# A nanobody on the strands and loops of SA2060

The nanobody covered a run of strands and their connecting loop on SA2060, an uncharacterized HTH-type transcriptional regulator from Staphylococcus aureus, and reached onto a second loop and the neighbouring helices. All structures here were computed, and every statement about binding is a prediction drawn from a modelled interface, not a measurement.

Target sequence: MLSQEFFNSFITIYRPYLKLAEPILEKHNIYYGQWLILRDIAKHQPTTLIEISHRRAIEKPTARKTLKALIENDLITVENSLEDKRQKFLTLTPKGHELYEIVCLDVQKLQQAVVAKTNISQDQMQETINVMNQIHEILLKEAHND

Starting nanobody: QVQLQESGGGLVQPGSSLRLSCAASGFTFSDHNMHWVRQAPGKGPEWVSIITAVGDKTNYATSVKGRFSISRDNPSKTLYLQMNSLRPEDSAVYYCARPQVLKDLDEVPSGDYYYRGQGTQVTVSS

The predicted pose of the binder on its target:
Amino acid sequence: MLSQEFFNSFITIYRPYLKLAEPILEKHNIYYGQWLILRDIAKHQPTTLIEISHRRAIEKPTARKTLKALIENDLITVENSLEDKRQKFLTLTPKGHELYEIVCLDVQKLQQAVVAKTNISQDQMQETINVMNQIHEILLKEAHND
Amino acid sequence: QVQLQESGGGLVQPGSSLRLSCAASGFTFSDHNMHWVRQAPGKGPEWVSIITAVGDKTNYATSVKGRFSISRDNPSKTLYLQMNSLRPEDSAVYYCARPQVLKDLDEVPSGDYYYRGQGTQVTVSS
């Protein structure tokens, strides 16, 4: 079944990639779960615990624990929404922004090095990204509908 | 100690542009997100825009999106608001604001939860 092979390819790529990325994260004293939430904030700030939990498909208590650690390390800041006093917004501190930029550069070097060892064209990568985004959108909807 | 001073307001015709400035002192300007807030007579404060401490992200109220542009110059400790295509409904006192930073996700702020200056009047009349 082509769909089974297609989904299996996600699974087989993930762990080898993570094994190559882990030394980069260790170099910068950041855990993978912390990095993913820091990156999500960098892309979507100002944002909230609820929005992060939804976009990442992770449980709110798990997100809260990671956010607490990021606040304690002075990587993110909390403020009340000026529109709605009940909402709290999260943004990167200058320290958090600097860490995000440095880690992104190092991760980008790894990714470019991997792609350079392949025969993959830019058109192939773009079409694969389009396909992956469509699947991701459906999976997120299904994960939250029940 | 936190001091914010807005300037650049005035009386203009619809469709005009204005550039507001805010001079900041008494805190490390580059460490803080900054906002613009406006208040029309007889109305409560209305949030206008945010810029992050580093200046890499901005956001706007729907009513001003596409017409207003927030910016900052951290070395000179100055916040700006470029207002284009001004409308009579943009008439208000404009304040630059620095929010209170909370210690954690559970803190409830007391009193006013942002610092602001005395404001600068913008009047758009036909």

Numbering is sequential along each chain and follows no antibody scheme. Each step altered the template, meaning the best design up to that point.

## CDR3 and the CDR2 edge

Step 1 combined P99H, L105D and Y113Q, and was predicted to bind more weakly, though with some doubt. The binder's Leu105 had rested against target Arg64, Leu67, Ile71 and Val78; aspartate traded that largely nonpolar seat for a salt bridge to Arg64. Binder Gln113 hydrogen-bonded to target Asn80 but lacked the tyrosine's broad packing, and His99 bonded to the same asparagine's backbone. The new polar contacts may not have repaid the lost packing, and the starting design remained the template.

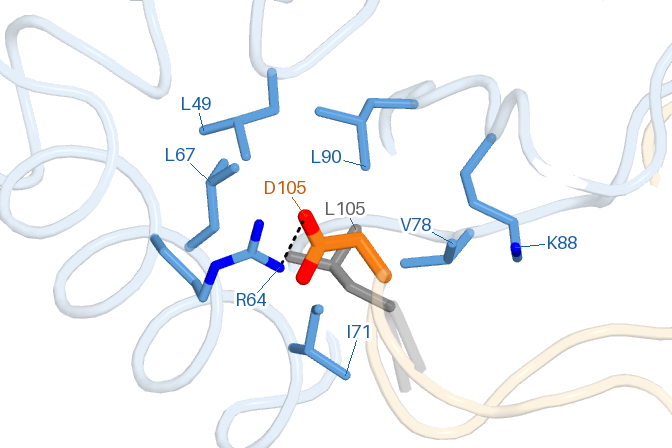
L105D, with the old side chain in gray, the new one in orange and target residues, including Arg64, Leu67 and Val78, in blue. Here and below, any dashes link polar atoms that lie close in one sampled model; the text follows the consensus of the predictions, so the two can differ.

In step 2, K57A alone was predicted to bind more tightly and became the template. Alanine still touched target Gln45, while the binder's Asp56 gained a hydrogen bond to that glutamine and its Thr52 reached target Thr91. Trimming the lysine may have let these neighbours settle closer.

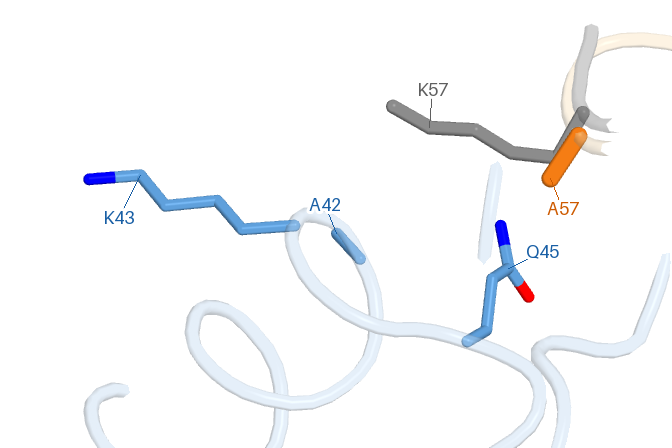
K57A beside target Ala42, Lys43 and Gln45.

Step 3 introduced D56L, K103W and D106W, giving a design predicted to bind far more weakly. Binder Leu56 could not make the aspartate's hydrogen bonds to target Gln45 and His97, and Trp106 lay against target Arg64 with no charge to form a salt bridge. Position 103 only grazed target Ile71 either way. The lost polar pairings were a plausible cause.

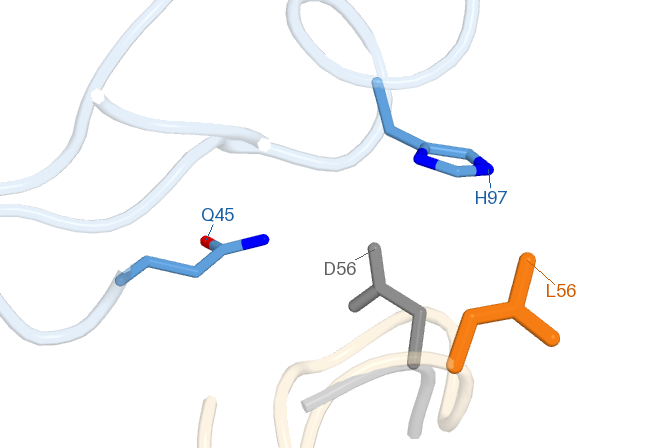
D56L near target Gln45 and His97.

A57Q, in step 4, weakened predicted binding relative to the alanine template. Glutamine met target Gln45 as alanine had, but the binder's Thr52 lost its contact there, and its His35 and Trp47 lost contacts with target Leu82 and Glu83, respectively. The longer side chain may have shifted the fit without adding a hydrogen bond of its own.

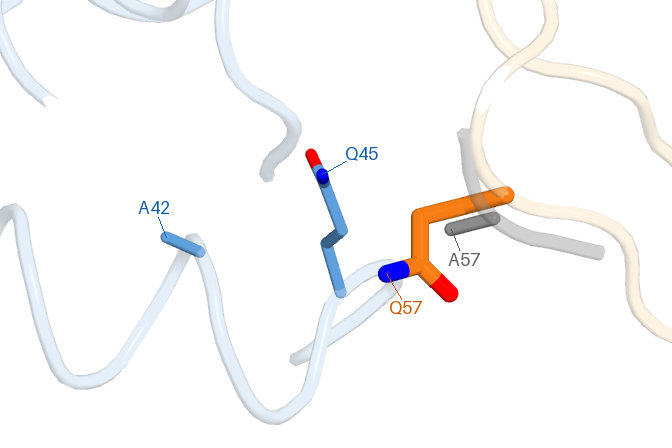
A57Q next to target Ala42 and Gln45.

## The central strand

With H35W, V54D and L102Y, step 5 was predicted to bind much more weakly. Binder Trp35 touched target Asn80, Leu82 and Phe89, but gave up the histidine's hydrogen bond to target Glu79, and the binder's Trp47 came away from target Leu82 and Glu83. Aspartate at 54 lost the valine's contact with target His97, whereas tyrosine at 102 preserved the backbone pairing with target Val78. Crowding by the new tryptophan was one possible cause, though it was not tested alone.

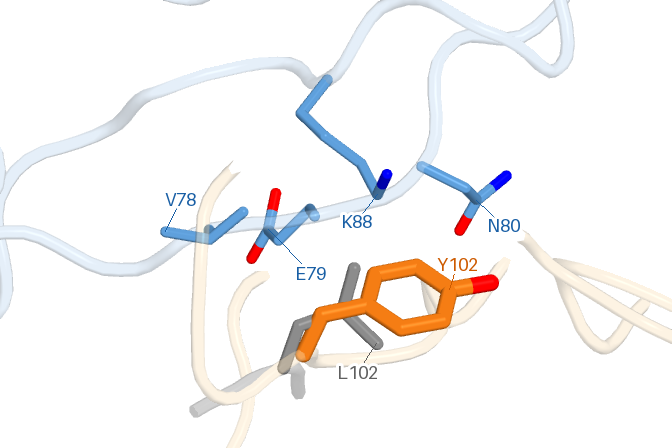
L102Y among target Val78, Glu79, Asn80 and Lys88.

Step 6 brought N33Q, N59M and L102M, and predicted binding fell sharply. In the template, Asn33 had hydrogen-bonded to target Glu79 and Thr91, Asn59 had touched target Pro46, and Leu102 had lain along the strand at target Val78. The variant could not be placed reliably on the target, so its contacts offered no explanation.

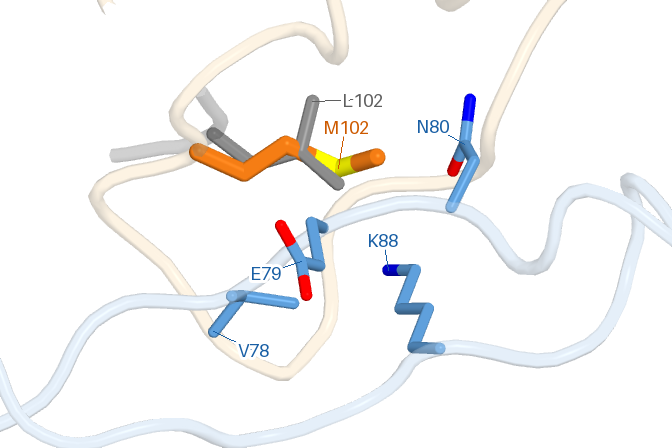
L102M with target Val78, Glu79, Asn80 and Lys88.

## CDR1 and the rim of the site

Step 7 joined T28S and H32Y to the reversal A57K; this design was predicted to bind more tightly and became the template. Neither CDR1 position held a stable target contact before or after, and binder Lys57 touched target Gln45 as alanine had. The binder's Asn33 gained packing against target Thr91, while the contacts gained in step 2 disappeared. An indirect effect on CDR1 shape was conceivable, but the contacts did not explain the gain, and it could not be credited to lysine.

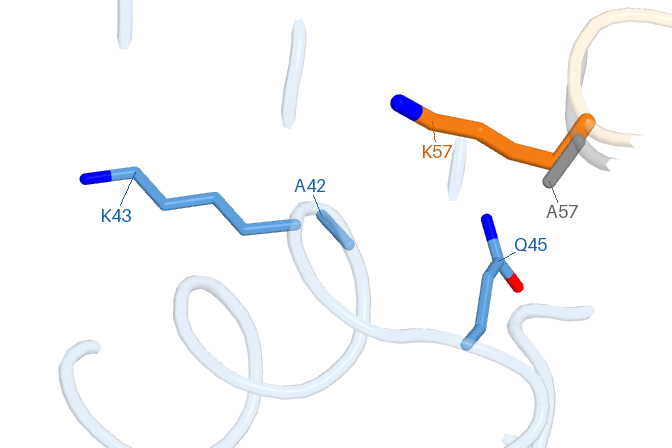
A57K beside target Ala42, Lys43 and Gln45.

Y114D left predicted binding about the same in step 8 and was not kept. The binder's Tyr114 had leaned on target Leu82, whereas aspartate found no lasting partner. That contact appeared dispensable, perhaps because other binder residues also surrounded the leucine.

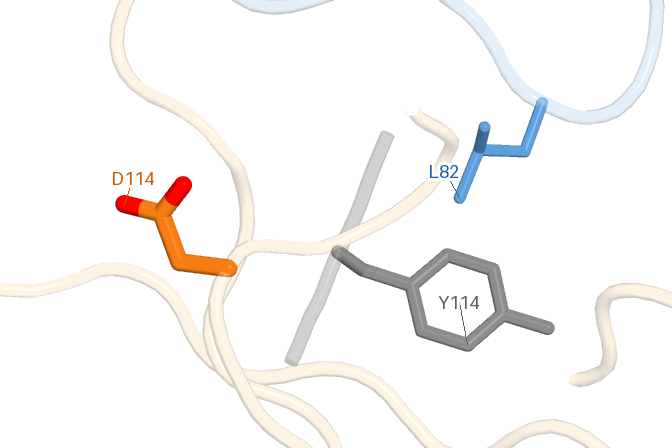
Y114D near target Leu82.

Step 9, with T52V, D106E and Y113F, also made little predicted difference, and the template stood. Binder Val52 touched target Gln45 and added Thr91, glutamate at 106 maintained the salt bridge to target Arg64, and Phe113 stayed on target Lys85 while leaving Asn80. Each substitution conserved shape or charge, which probably accounted for the tolerance.

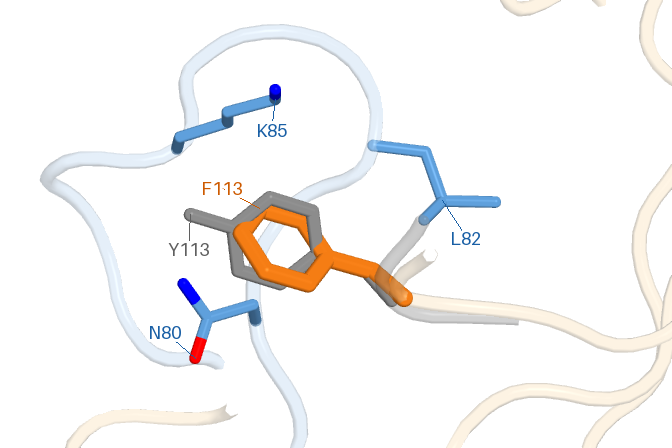
Y113F by target Asn80, Leu82 and Lys85.

In step 10, V54L was predicted to bind more weakly. The binder's valine had fitted against both Pro94 and His97 on a target helix; leucine retained only His97, and binder Ala53 also lost the proline. Since both side chains are hydrophobic, size or branching was the likely issue.

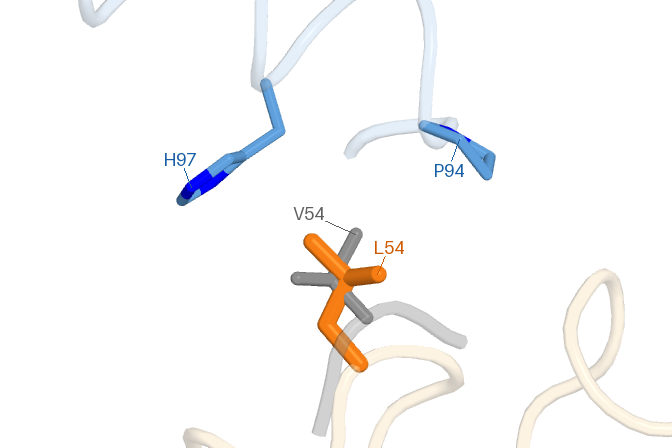
V54L against target Pro94 and His97.

P99V, in step 11, was predicted to bind about as tightly as the template and was not adopted. Valine kept the proline's contact with target Glu79 and also reached Leu82, so another small nonpolar residue seemed to serve equally well.

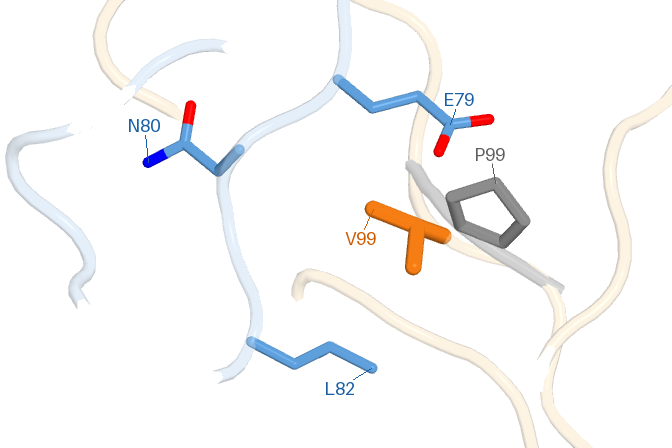
P99V near target Glu79, Asn80 and Leu82.

Step 12 tried K57L, which weakened predicted binding. Leucine still met target Gln45, but the binder's Ile50 and Thr52 lost contact with target Pro46 and Gln45, respectively. As in step 4, position 57 seemed to act through its neighbours.

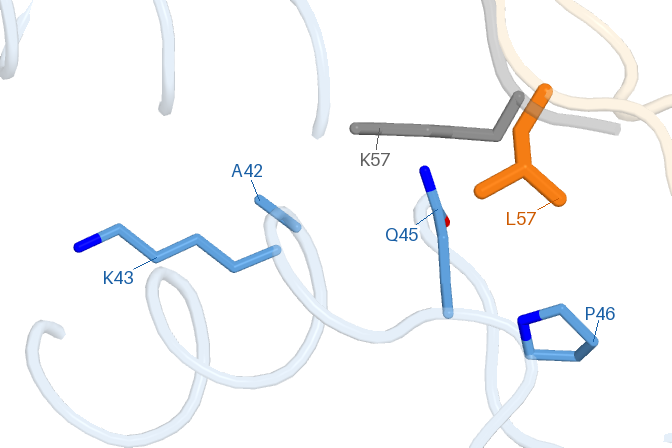
K57L beside target Lys43, Gln45 and Pro46.

## Around target Asn80 and Lys85

The design in step 13, carrying S30E, K103P and Y113K, was predicted to bind more weakly. Binder Lys113 lost the ring's contact with target Asn80 and lay against the similarly charged Lys85. Positions 30 and 103 remained marginal to the interface, but the binder's Glu107 lost its backbone hydrogen bond to target Lys88. Either the added positive charge or a proline-constrained CDR3 could have contributed.

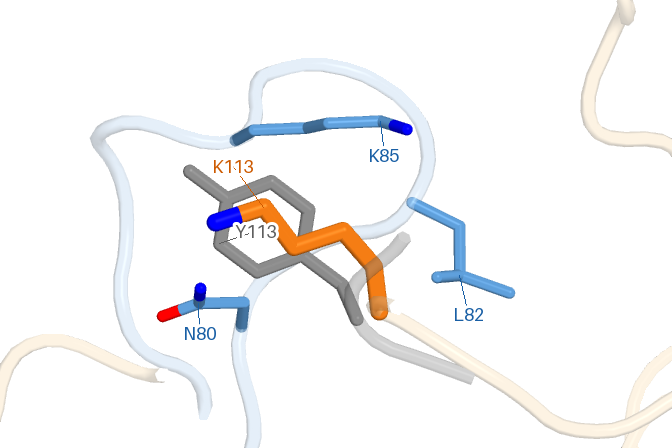
Y113K by target Asn80, Leu82 and Lys85.

Step 14 combined S30G, D56N and Y113F, and was predicted to bind slightly more tightly, so all three entered the template. Binder Phe113 covered target Asn80 and Lys85 as tyrosine had, suggesting that the hydroxyl was unnecessary. Asparagine at 56 gave up a hydrogen bond to target His97, and glycine at 30, like serine, only skimmed target Pro94. No new contact accounted for the small gain.

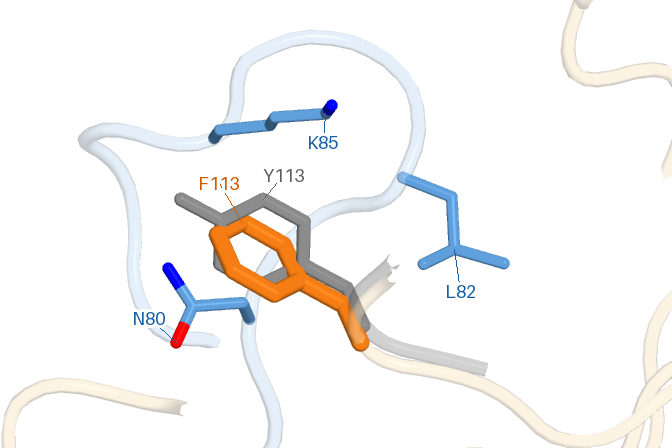
Y113F alongside target Asn80, Leu82 and Lys85.

N56D, K103E and F113K made predicted binding far weaker in step 15. Binder Asp56 recovered its hydrogen bond to target His97, and Glu103 hardly reached target Ile71. Lysine at 113, however, lost target Asn80 and put its charge close to target Lys85. Repulsion fitted both this result and step 13, although neither isolated the lysine.

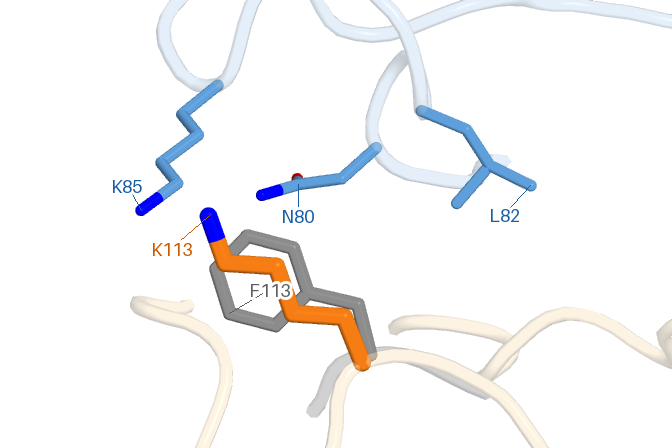
F113K near target Asn80, Leu82 and Lys85.

## Across the site, from target Gln45 to Arg64

Step 16 made K57N, P99H and Y114D, and the result was predicted to bind more weakly. Binder Asn57 gained a hydrogen bond to target Gln45. Histidine at 99 reached target Leu82, while the binder's Asp114 and His35 lost hold of that residue. Because Y114D alone had been neutral on an earlier template, the other two substitutions were the likelier causes.

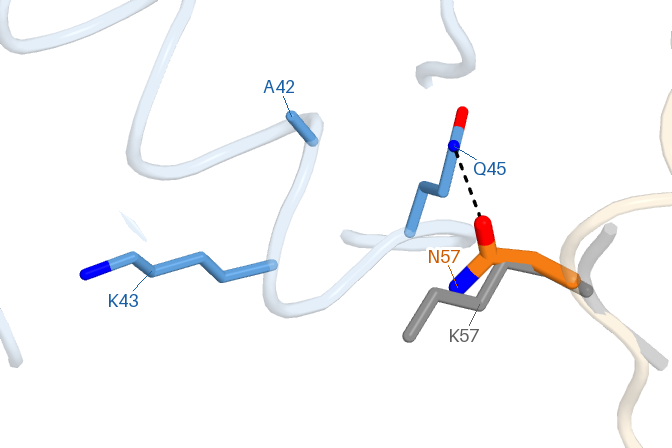
K57N beside target Ala42, Lys43 and Gln45.

In step 17, T52Y, L102K and D106Q were predicted to weaken binding greatly. Binder Lys102 kept the backbone bond to target Val78 but lost the leucine's packing against Glu79 and Lys88, and neutral Gln106 forfeited the salt bridge to target Arg64. Bulky Tyr52 moved from target Gln45 to Pro46 and Thr91, and the binder's Asn33 lost its hydrogen bond to target Glu79. Any of these losses could have mattered.

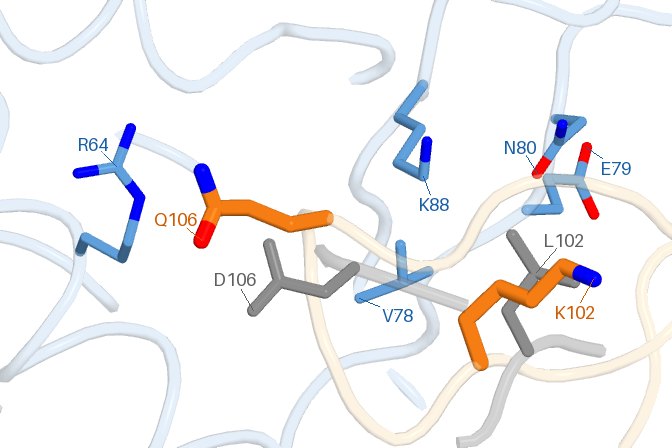
L102K and D106Q with target Arg64, Val78, Glu79 and Lys88.

## The whole interface

The best design came from step 14. It differed from the start by T28S, S30G, H32Y, D56N and Y113F, and was predicted to bind far more tightly than the starting nanobody.

Final nanobody: QVQLQESGGGLVQPGSSLRLSCAASGFSFGDYNMHWVRQAPGKGPEWVSIITAVGNKTNYATSVKGRFSISRDNPSKTLYLQMNSLRPEDSAVYYCARPQVLKDLDEVPSGDFYYRGQGTQVTVSS

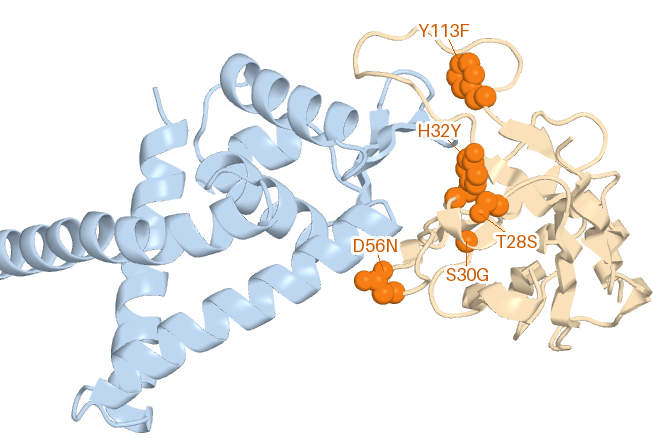
The final complex, with the target in pale blue, the binder in pale orange and side chains that differ from the start as orange spheres.

The predictions favored keeping the centre of the interface intact, although most evidence came from grouped substitutions. In the binder, this meant compact hydrogen-bonding Asn33 and His35 facing target Glu79, Trp47 over target Leu82, and nonpolar Leu102 and Leu105 around target Val78. They also favored an acid at binder position 106 for target Arg64, an aromatic ring at 113 against target Lys85, and valine rather than leucine at 54 against target Pro94 and His97.

Binder position 57 did best with alanine or lysine, 99 accepted proline or valine, and 114 could spare its ring. The changes to avoid, judging by the designs predicted to bind more weakly, were lysine at 113, glutamine or leucine at 57, a charge at 102 or perhaps 105, a neutral residue at 106, and large aromatics at 35 or 52.